# Fitting a nanobody to an HNH domain-containing protein

A tryptophan, with a broad aromatic face and a ring NH that can donate a hydrogen bond, marked one end of the binding site on an HNH domain-containing protein from Acidobacteriota. The structures and binding effects described here all came from computer predictions, not measurements.

Target sequence: MPYKDAETQKAYLRAYDREYYKKNRERLLEKQKEKNKRYLEKVGAWLNELKKGLSCSRCSESHPATLQFHHRDPNEKEFSVSMFRRGKYSKERILAEIAKCEVICANCHAKEHWGYLYE

Starting nanobody (VHH): QVQLQESGGGLVQPGGSLRLSCIASGRTFSIVFMGWFRQVPGKERTFVSGIIEKNGITYYVNSVKGRFTISRDRAKNTVYLQMNSLKPEDTAVYYCAALTSLPGSAYWGQGTQVTVSS

Computed backbone of the complex, before any changes:
């Protein structure tokens, strides 16, 4: 032992315990981060497959990369569409939120936004 | 456009059963998802159950799992909701919803009343 009196040894053991629990906490957080990443990847893939069956409600555009969900009525929004891929919501909750939305491609949305701002 | 018509609602005692039907009709359309929502007066419409057309996978809110079963007849663009072991808290107007591929939009029926009361 590097320490010969009881109070010095007790302080050393308390410092050792704090460092041990800090490292354990960091490892557990990293494992949870990886679990969250896997879940979000699974939901993202599921959402991508759903989008492949959709087209714009205002034009003929159908490529999933361009399609966006937009709430018809902001007062019905429970959570934002940006959280579909990031919020760890269940597929059931995402489907319920999609039912409140219109599907609009990026071009049609940009044209609508221009009209709002400058017309 | 797509029209949805629900049927099969009614008054039933606790522990009873009802079977709801929803038929989708209209000019050329493809269904991506069909499902059931319910609404109690003064509250927002909430998800009950749904089915994805492409793969047939079903979804349920936790409060109805094991009691309600969604099914479909793909040839008729029809979904069914078998509601067993009904409870007073299942009392609501039940709405059918369909997400179509072209146009990419959701359509709703007019609703059917389900009342569970002794």
């Amino acid at each position: 032992m590097p320490y010969k009196d009881a109070e010095t040894q007790k302080a050393y053991l308390r410092a050792y315990d704090r460092e041990y629990y800090k490292k354990n906490r960091e490892r557990l957080l990293e494992k949870q981060k990886e679990k969250n990443k896997r879940y979000l990847e699974k939901v993202g893939a599921w959402l991508n497959e759903l989008k492949k069956g959709l087209s714009c409600s205002r034009c003929s555009e159908s490529h999933p990369a361009t399609l966006q969900f937009h709430h018809r009525d902001p007062n019905e929004k429970e959570f934002s569409v940006s959280m579909f891929r990031r919020g760890k919501y269940s597929k059931e909750r995402i489907l319920a939120e999609i039912a409140k939305c219109e599907v609009i491609c990026a071009n049609c949305h940009a044209k609508e936004h221009w009209g709002y701002l400058y017309e | 456009q797509v029209q949805l018509q629900e049927s099969g609602g009614g008054l039933v005692q606790p522990g009873g059963s009802l079977r709801l039907s929803c038929i989708a009709s209209g000019r050329t359309f493809s269904i991506v998802f069909m499902g059931w929502f319910r609404q109690v007066p003064g509250k927002e419409r909430t998800f009950v159950s749904g089915i994805i057309e492409k793969n047939g996978i079903t979804y349920y809110v936790n409060s109805v799992k094991g009691r309600f079963t969604i099914s479909r007849d793909r040839a008729k663009n029809t979904v069914y909701l078998q509601m067993n072991s009904l409870k007073p808290e299942d009392t609501a107007v039940y709405y059918c919803a369909a997400l179509t591929s072209l146009p990419g939009s959701a359509y709703w029926g007019q609703g059917t009343q389900v009342t569970v009361s002794s």

Residues are numbered sequentially along each chain, without antibody-specific numbering, and edits always refer to the binder.

In the starting model, binder Tyr59 hydrogen-bonded to that tryptophan, Trp46, and binder Lys54 formed a salt bridge with target Glu49. The binder's Phe33, Phe37, Phe47 and Trp108 covered the target helix bearing Glu92, Leu95, Ala96 and Ala99. CDR3 ran along the target's Leu54–Ser57 loop and reached its Arg72 and Val103.

## Round 1: L102S/P103S

The L102S/P103S pair was predicted to be deleterious. Binder Leu102 had grazed target Ser55, and Pro103 had rested against target Ser57; the serines made little contact. CDR3 also lost backbone hydrogen bonds to target Ser55 and Arg72. Removing proline may have loosened the loop, but neither edit was tested alone.

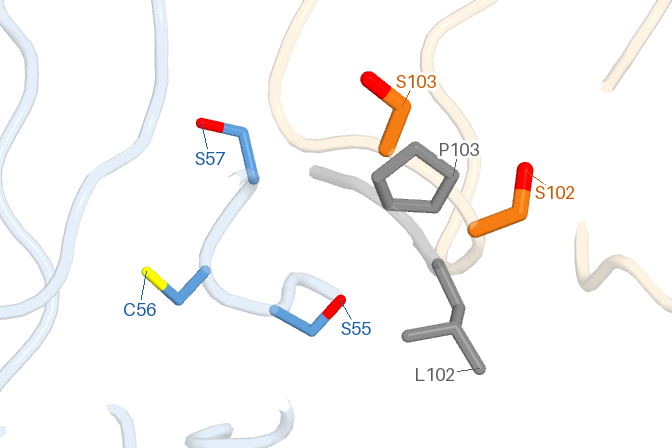
L102S/P103S near target Ser55, Cys56 and Ser57, with old side chains gray, new ones orange and target residues blue. Each close-up shows one of several predicted models, with close polar atoms joined by dashes; the text follows the consensus of the predictions, so the two can differ.

## Round 2: S105N

S105N was expected to hurt binding. Binder Ser105 had hydrogen-bonded to target Arg72, whereas asparagine only brushed target Glu102 and Val103. Backbone bonds from binder Ser101 and Gly104 to target Ser55 or Val103 also disappeared, suggesting that the disturbance spread along CDR3.

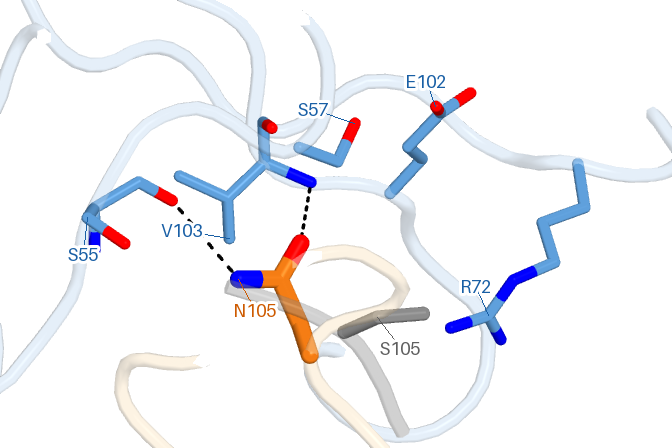
S105N with target Ser55, Ser57, Arg72, Glu102 and Val103.

## Round 3: V32A

With V32A, the nanobody was predicted to bind more weakly. In CDR1, Val32 had packed against target Leu50 and Leu54. Alanine touched target Gly53 and Leu54 but no longer Leu50, probably leaving this hydrophobic patch underfilled.

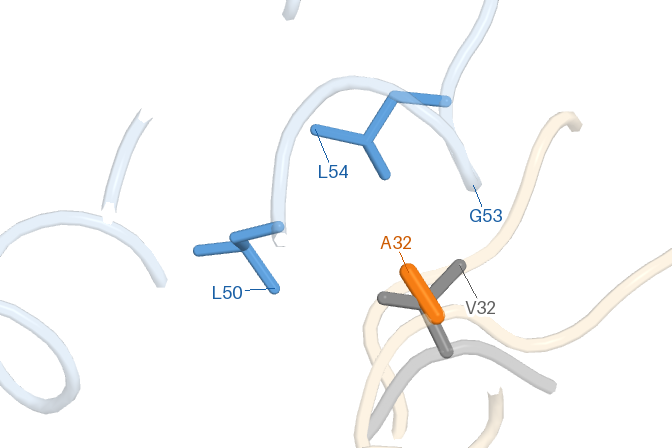
V32A beside target Leu50, Gly53 and Leu54.

## Round 4: L102F

L102F brought a predicted gain and became the best design so far. Where the binder's leucine had skimmed only target Ser55, phenylalanine also brushed target Cys56, Cys59 and Ser60. The broader ring may have covered this loop better, although such light contacts were a thin explanation.

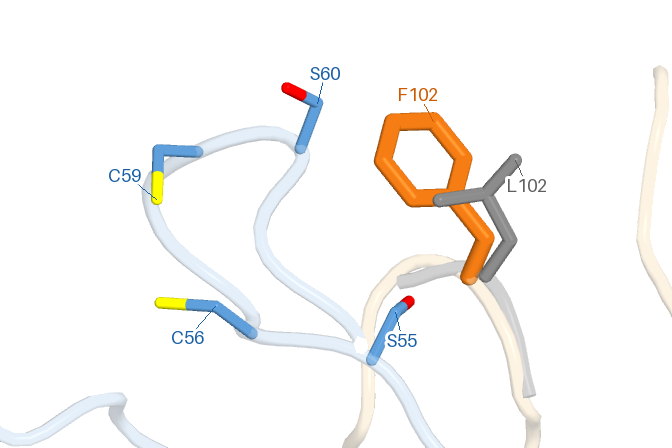
L102F alongside target Ser55, Cys56, Cys59 and Ser60.

## Round 5: V32L

V32L was predicted to be strongly deleterious. Binder Val32 had nestled against target Leu50, Gly53 and Leu54, but the leucine variant could not be placed reliably. Since alanine had also fared poorly, the space seemed to suit valine's intermediate size and branching.

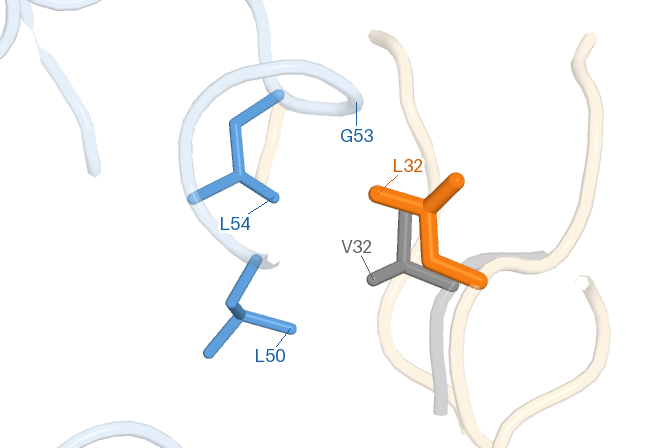
V32L with target Leu50, Gly53 and Leu54.

## Round 6: L99I

L99I gave a predicted loss. Leu99 in CDR3 had spanned target Leu54 and Ile98, while isoleucine kept only Ile98. Binder Val32 also lost contact with target Leu50. These isomers are similarly hydrophobic, so the branch position probably made the difference.

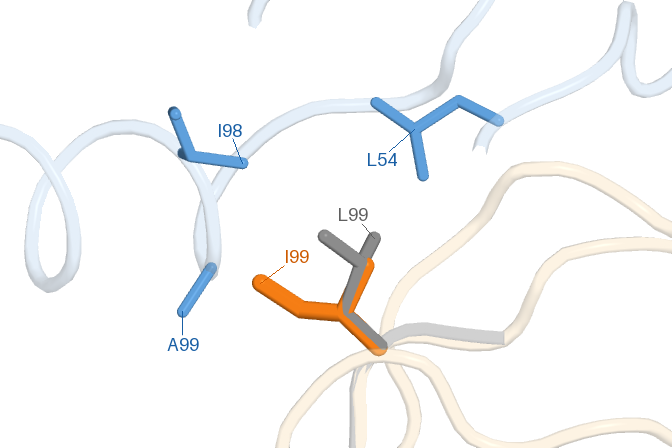
L99I near target Leu54, Ile98 and Ala99.

## Round 7: Y59Q/S105P

Y59Q/S105P was expected to hurt badly. Besides bonding to target Trp46, Tyr59 in CDR2 had lain against target Lys91, Glu92 and Leu95. Glutamine lacks that flat ring, and proline lacks the hydroxyl with which binder Ser105 could engage target Arg72. No dependable binding arrangement emerged, and either edit could have been responsible.

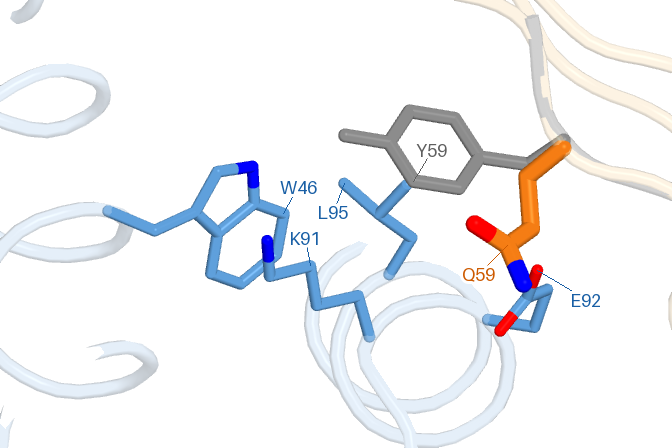
Y59Q, overlaid on the earlier design's pose, with target Trp46, Lys91, Glu92 and Leu95.

## Round 8: Y59K/S105A

For Y59K/S105A, the prediction was much weaker binding. The edits removed the binder side chains that had bonded to target Trp46 and Arg72, and the complex was too uncertain to assign new contacts. A positive charge near target Lys91 may have contributed, though the edits' effects could not be separated.

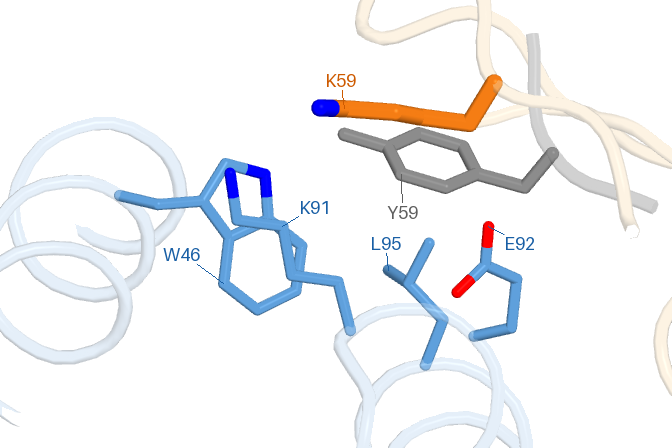
Y59K with target Trp46, Lys91, Glu92 and Leu95.

## Round 9: Y59I/A106N

Y59I/A106N produced a large predicted loss. Isoleucine could not replace binder Tyr59's hydrogen bond to target Trp46. Binder Ala106 had packed against target Ala99 while its backbone bonded to target Arg72, and asparagine might have crowded that spot. With no trustworthy model of the complex, both explanations remained tentative.

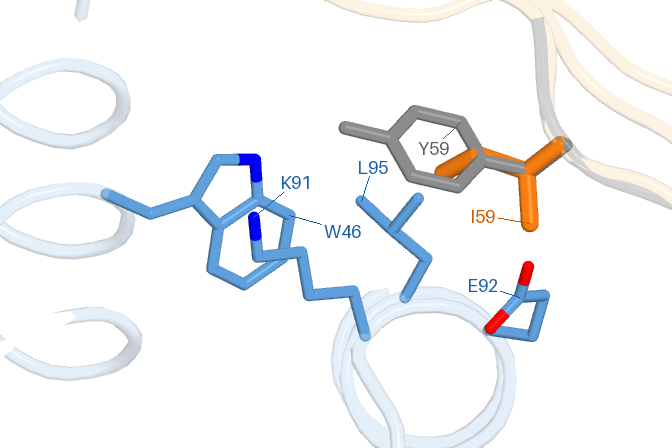
Y59I, superimposed on the earlier design's pose, with target Trp46, Lys91, Glu92 and Leu95.

## Round 10: I52T

I52T was predicted to weaken binding sharply. Ile52 in CDR2 had only grazed target Leu50, yet the threonine variant found no convincing position on the target. That faint contact did not explain the outcome; perhaps isoleucine's hydrophobic bulk supported neighboring binder residues.

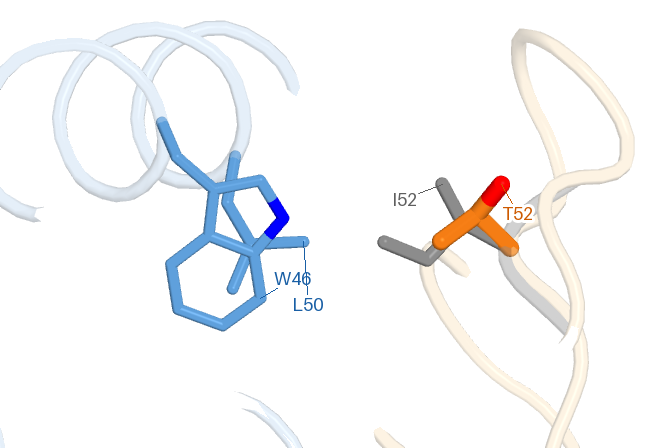
I52T, placed in the earlier design's pose, near target Trp46 and Leu50.

## Round 11: Y59R

On its own, Y59R was predicted to be highly deleterious. Binder Tyr59's hydrogen bond to target Trp46 and its packing on the helix gave way to a positive charge close to target Lys91. Repulsion probably added to the cost, but the loss of tyrosine was the feature shared by every variant at this position.

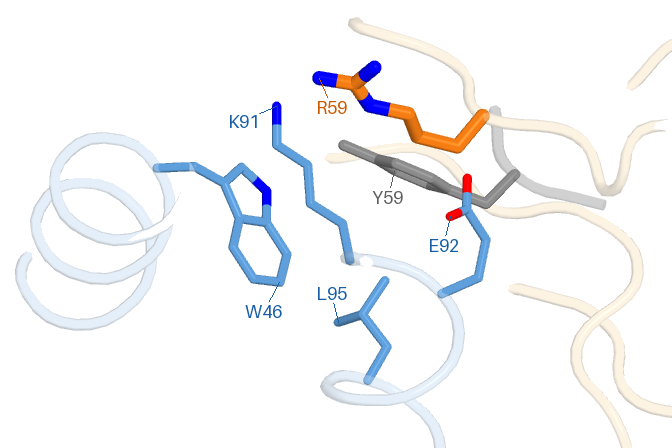
Y59R among target Trp46, Lys91, Glu92 and Leu95.

## Round 12: F102D

F102D was expected to hurt. Aspartate replaced binder Phe102's light contacts along the target loop with a hydrogen bond to target Ser55, while binder Val32 lost its packing on target Gly53 and Leu54. The new polar bond apparently did not make up for the lost nonpolar contact.

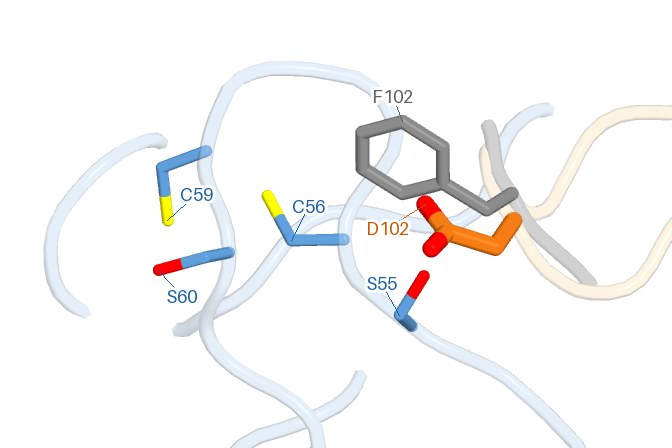
F102D beside target Ser55, Cys56, Cys59 and Ser60.

## Round 13: S105F

The S105F variant was predicted to bind more weakly. The binder's new ring lay against target Arg72 and Glu102 but could not keep serine's hydrogen bond to Arg72. Binder Val32 also parted from target Leu50, Gly53 and Leu54, hinting that a rigid, nonpolar group at this charged spot shifted the whole binder.

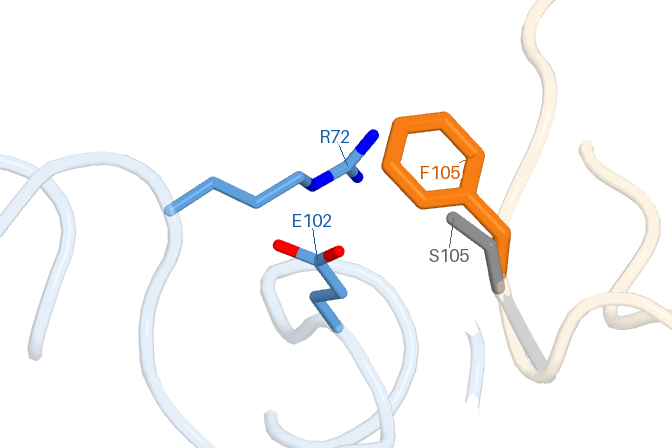
S105F with target Arg72 and Glu102.

## Round 14: P103T

P103T led to a large predicted loss. Binder Pro103 had packed on target Ser57, and threonine formed a backbone hydrogen bond there instead. However, binder Ser101 and Gly104 lost their backbone pairing with target Ser55, and binder Leu99 left target Ile98. As in round 1, proline's rigidity seemed to hold CDR3 in register.

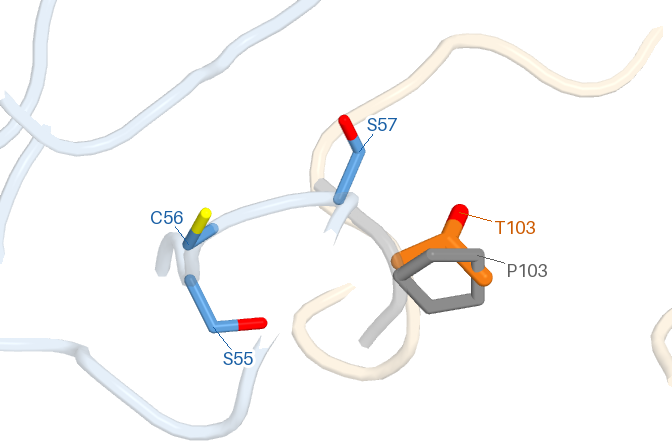
P103T near target Ser55, Cys56 and Ser57.

## Round 15: F33Y/S105R

F33Y/S105R was predicted to be beneficial and, added to L102F, became the best design so far. Binder Tyr33 kept phenylalanine's packing on target Leu95 and added a hydrogen bond to its backbone. Binder Arg105 traded serine's bond to target Arg72 for one to the backbone of target Ser57 and a salt bridge with target Glu102.

Elsewhere, binder Ser101 gained a bond to the backbone of target Gly53, while the bridge from binder Lys54 to target Glu49 dropped out. Both new side chains found plausible polar partners, so neither could take sole credit.

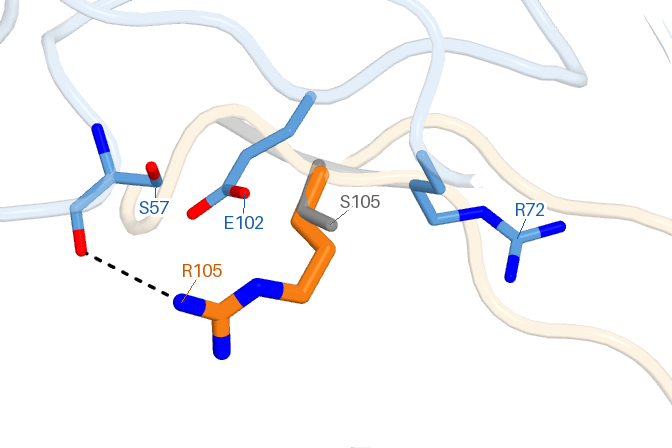
S105R with target Ser57, Arg72 and Glu102.

## Round 16: S101R/G104R

S101R/G104R was expected to hurt severely. Binder Ser101 had bonded to target Gly53 and Ser55, and binder Gly104 had paired with the backbones of target Ser55 and Val103. The variant yielded no reliable complex. One or both arginines were probably too bulky where the chains ran so close.

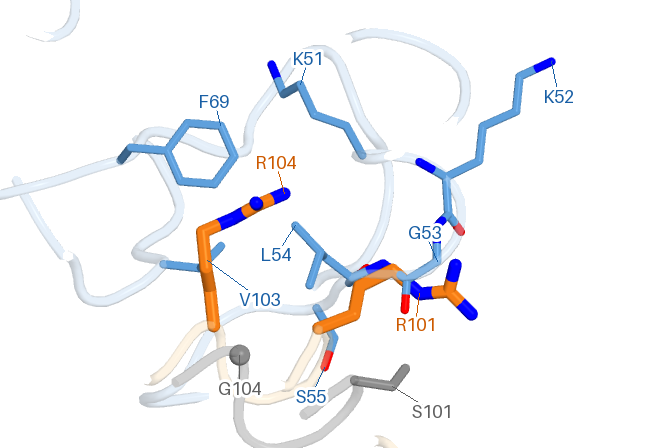
S101R/G104R, overlaid on the earlier design's pose, near target Gly53, Leu54, Ser55 and Val103.

## Round 17: T100I

With T100I, the nanobody was predicted to bind more tightly, and the edit was kept. Threonine and isoleucine alike only skimmed target Leu54, so direct contact did not explain the gain. Binder Phe102 now packed on target Ser55, but binder Ser101 lost a bond to that residue. Binder Arg105 lost its salt bridge with target Glu102 and sat near the like-charged target Arg72. A subtle reshaping of CDR3 was one possible cause.

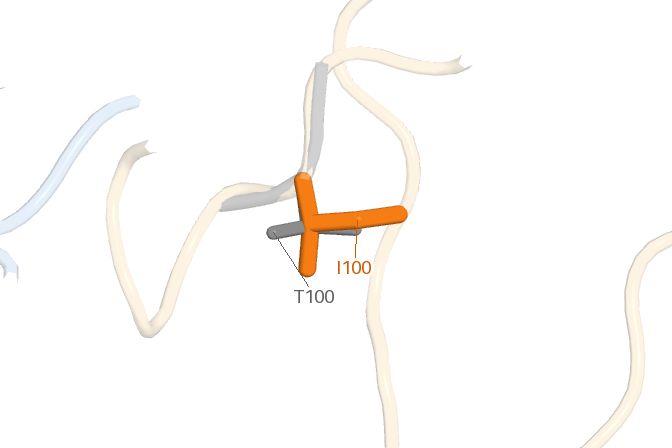
T100I, with no target residue close enough to be drawn.

## The best design overall

The best design combined F33Y, T100I, L102F and S105R, and was predicted to bind far more tightly than the starting nanobody.

Final sequence: QVQLQESGGGLVQPGGSLRLSCIASGRTFSIVYMGWFRQVPGKERTFVSGIIEKNGITYYVNSVKGRFTISRDRAKNTVYLQMNSLKPEDTAVYYCAALISFPGRAYWGQGTQVTVSS

In its confidently modelled interface, binder Lys54 again formed a salt bridge with target Glu49, Ile52 packed on target Leu95, and Arg105 rested against target Glu102.

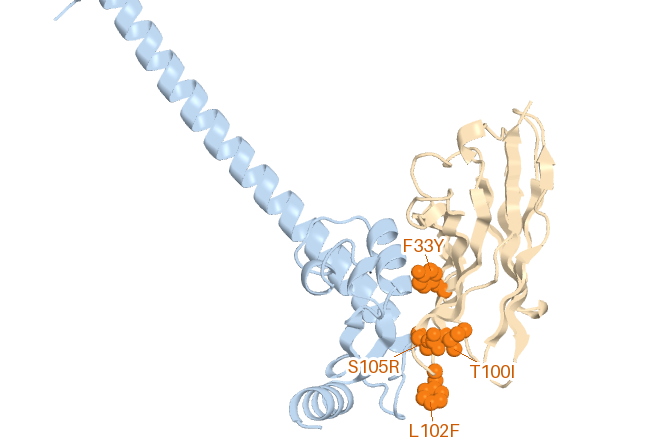
The final complex, with the target pale blue, the binder pale orange and side chains that differ from the start as orange spheres.

## What this target wants from a binder

The predictions favored closely fitted hydrophobic side chains: binder Val32 and Leu99 against target Leu50, Leu54 and Ile98, and binder Ile52 near Leu95. They also favored binder Tyr59, whose ring covered the target helix while its hydroxyl reached Trp46. The framework aromatics Phe37, Phe47 and Trp108 packed around target Ala96 and Ala99, though they were never varied.

In CDR3, the models preferred small residues at 101 and 104 and proline at 103, preserving backbone pairing with target Ser55 and Val103. Hydrophobic Ile100 and Phe102 were favored over polar alternatives. Tyr33 and Arg105, which could reach the target's backbone, were supported only as a pair.

The predictions argued against resizing binder Val32, rebranching Leu99, making Ile52 polar, replacing Tyr59 or Pro103, and putting asparagine or phenylalanine at 105. They did not favor a new hydrogen bond when it came at the expense of the surrounding fit.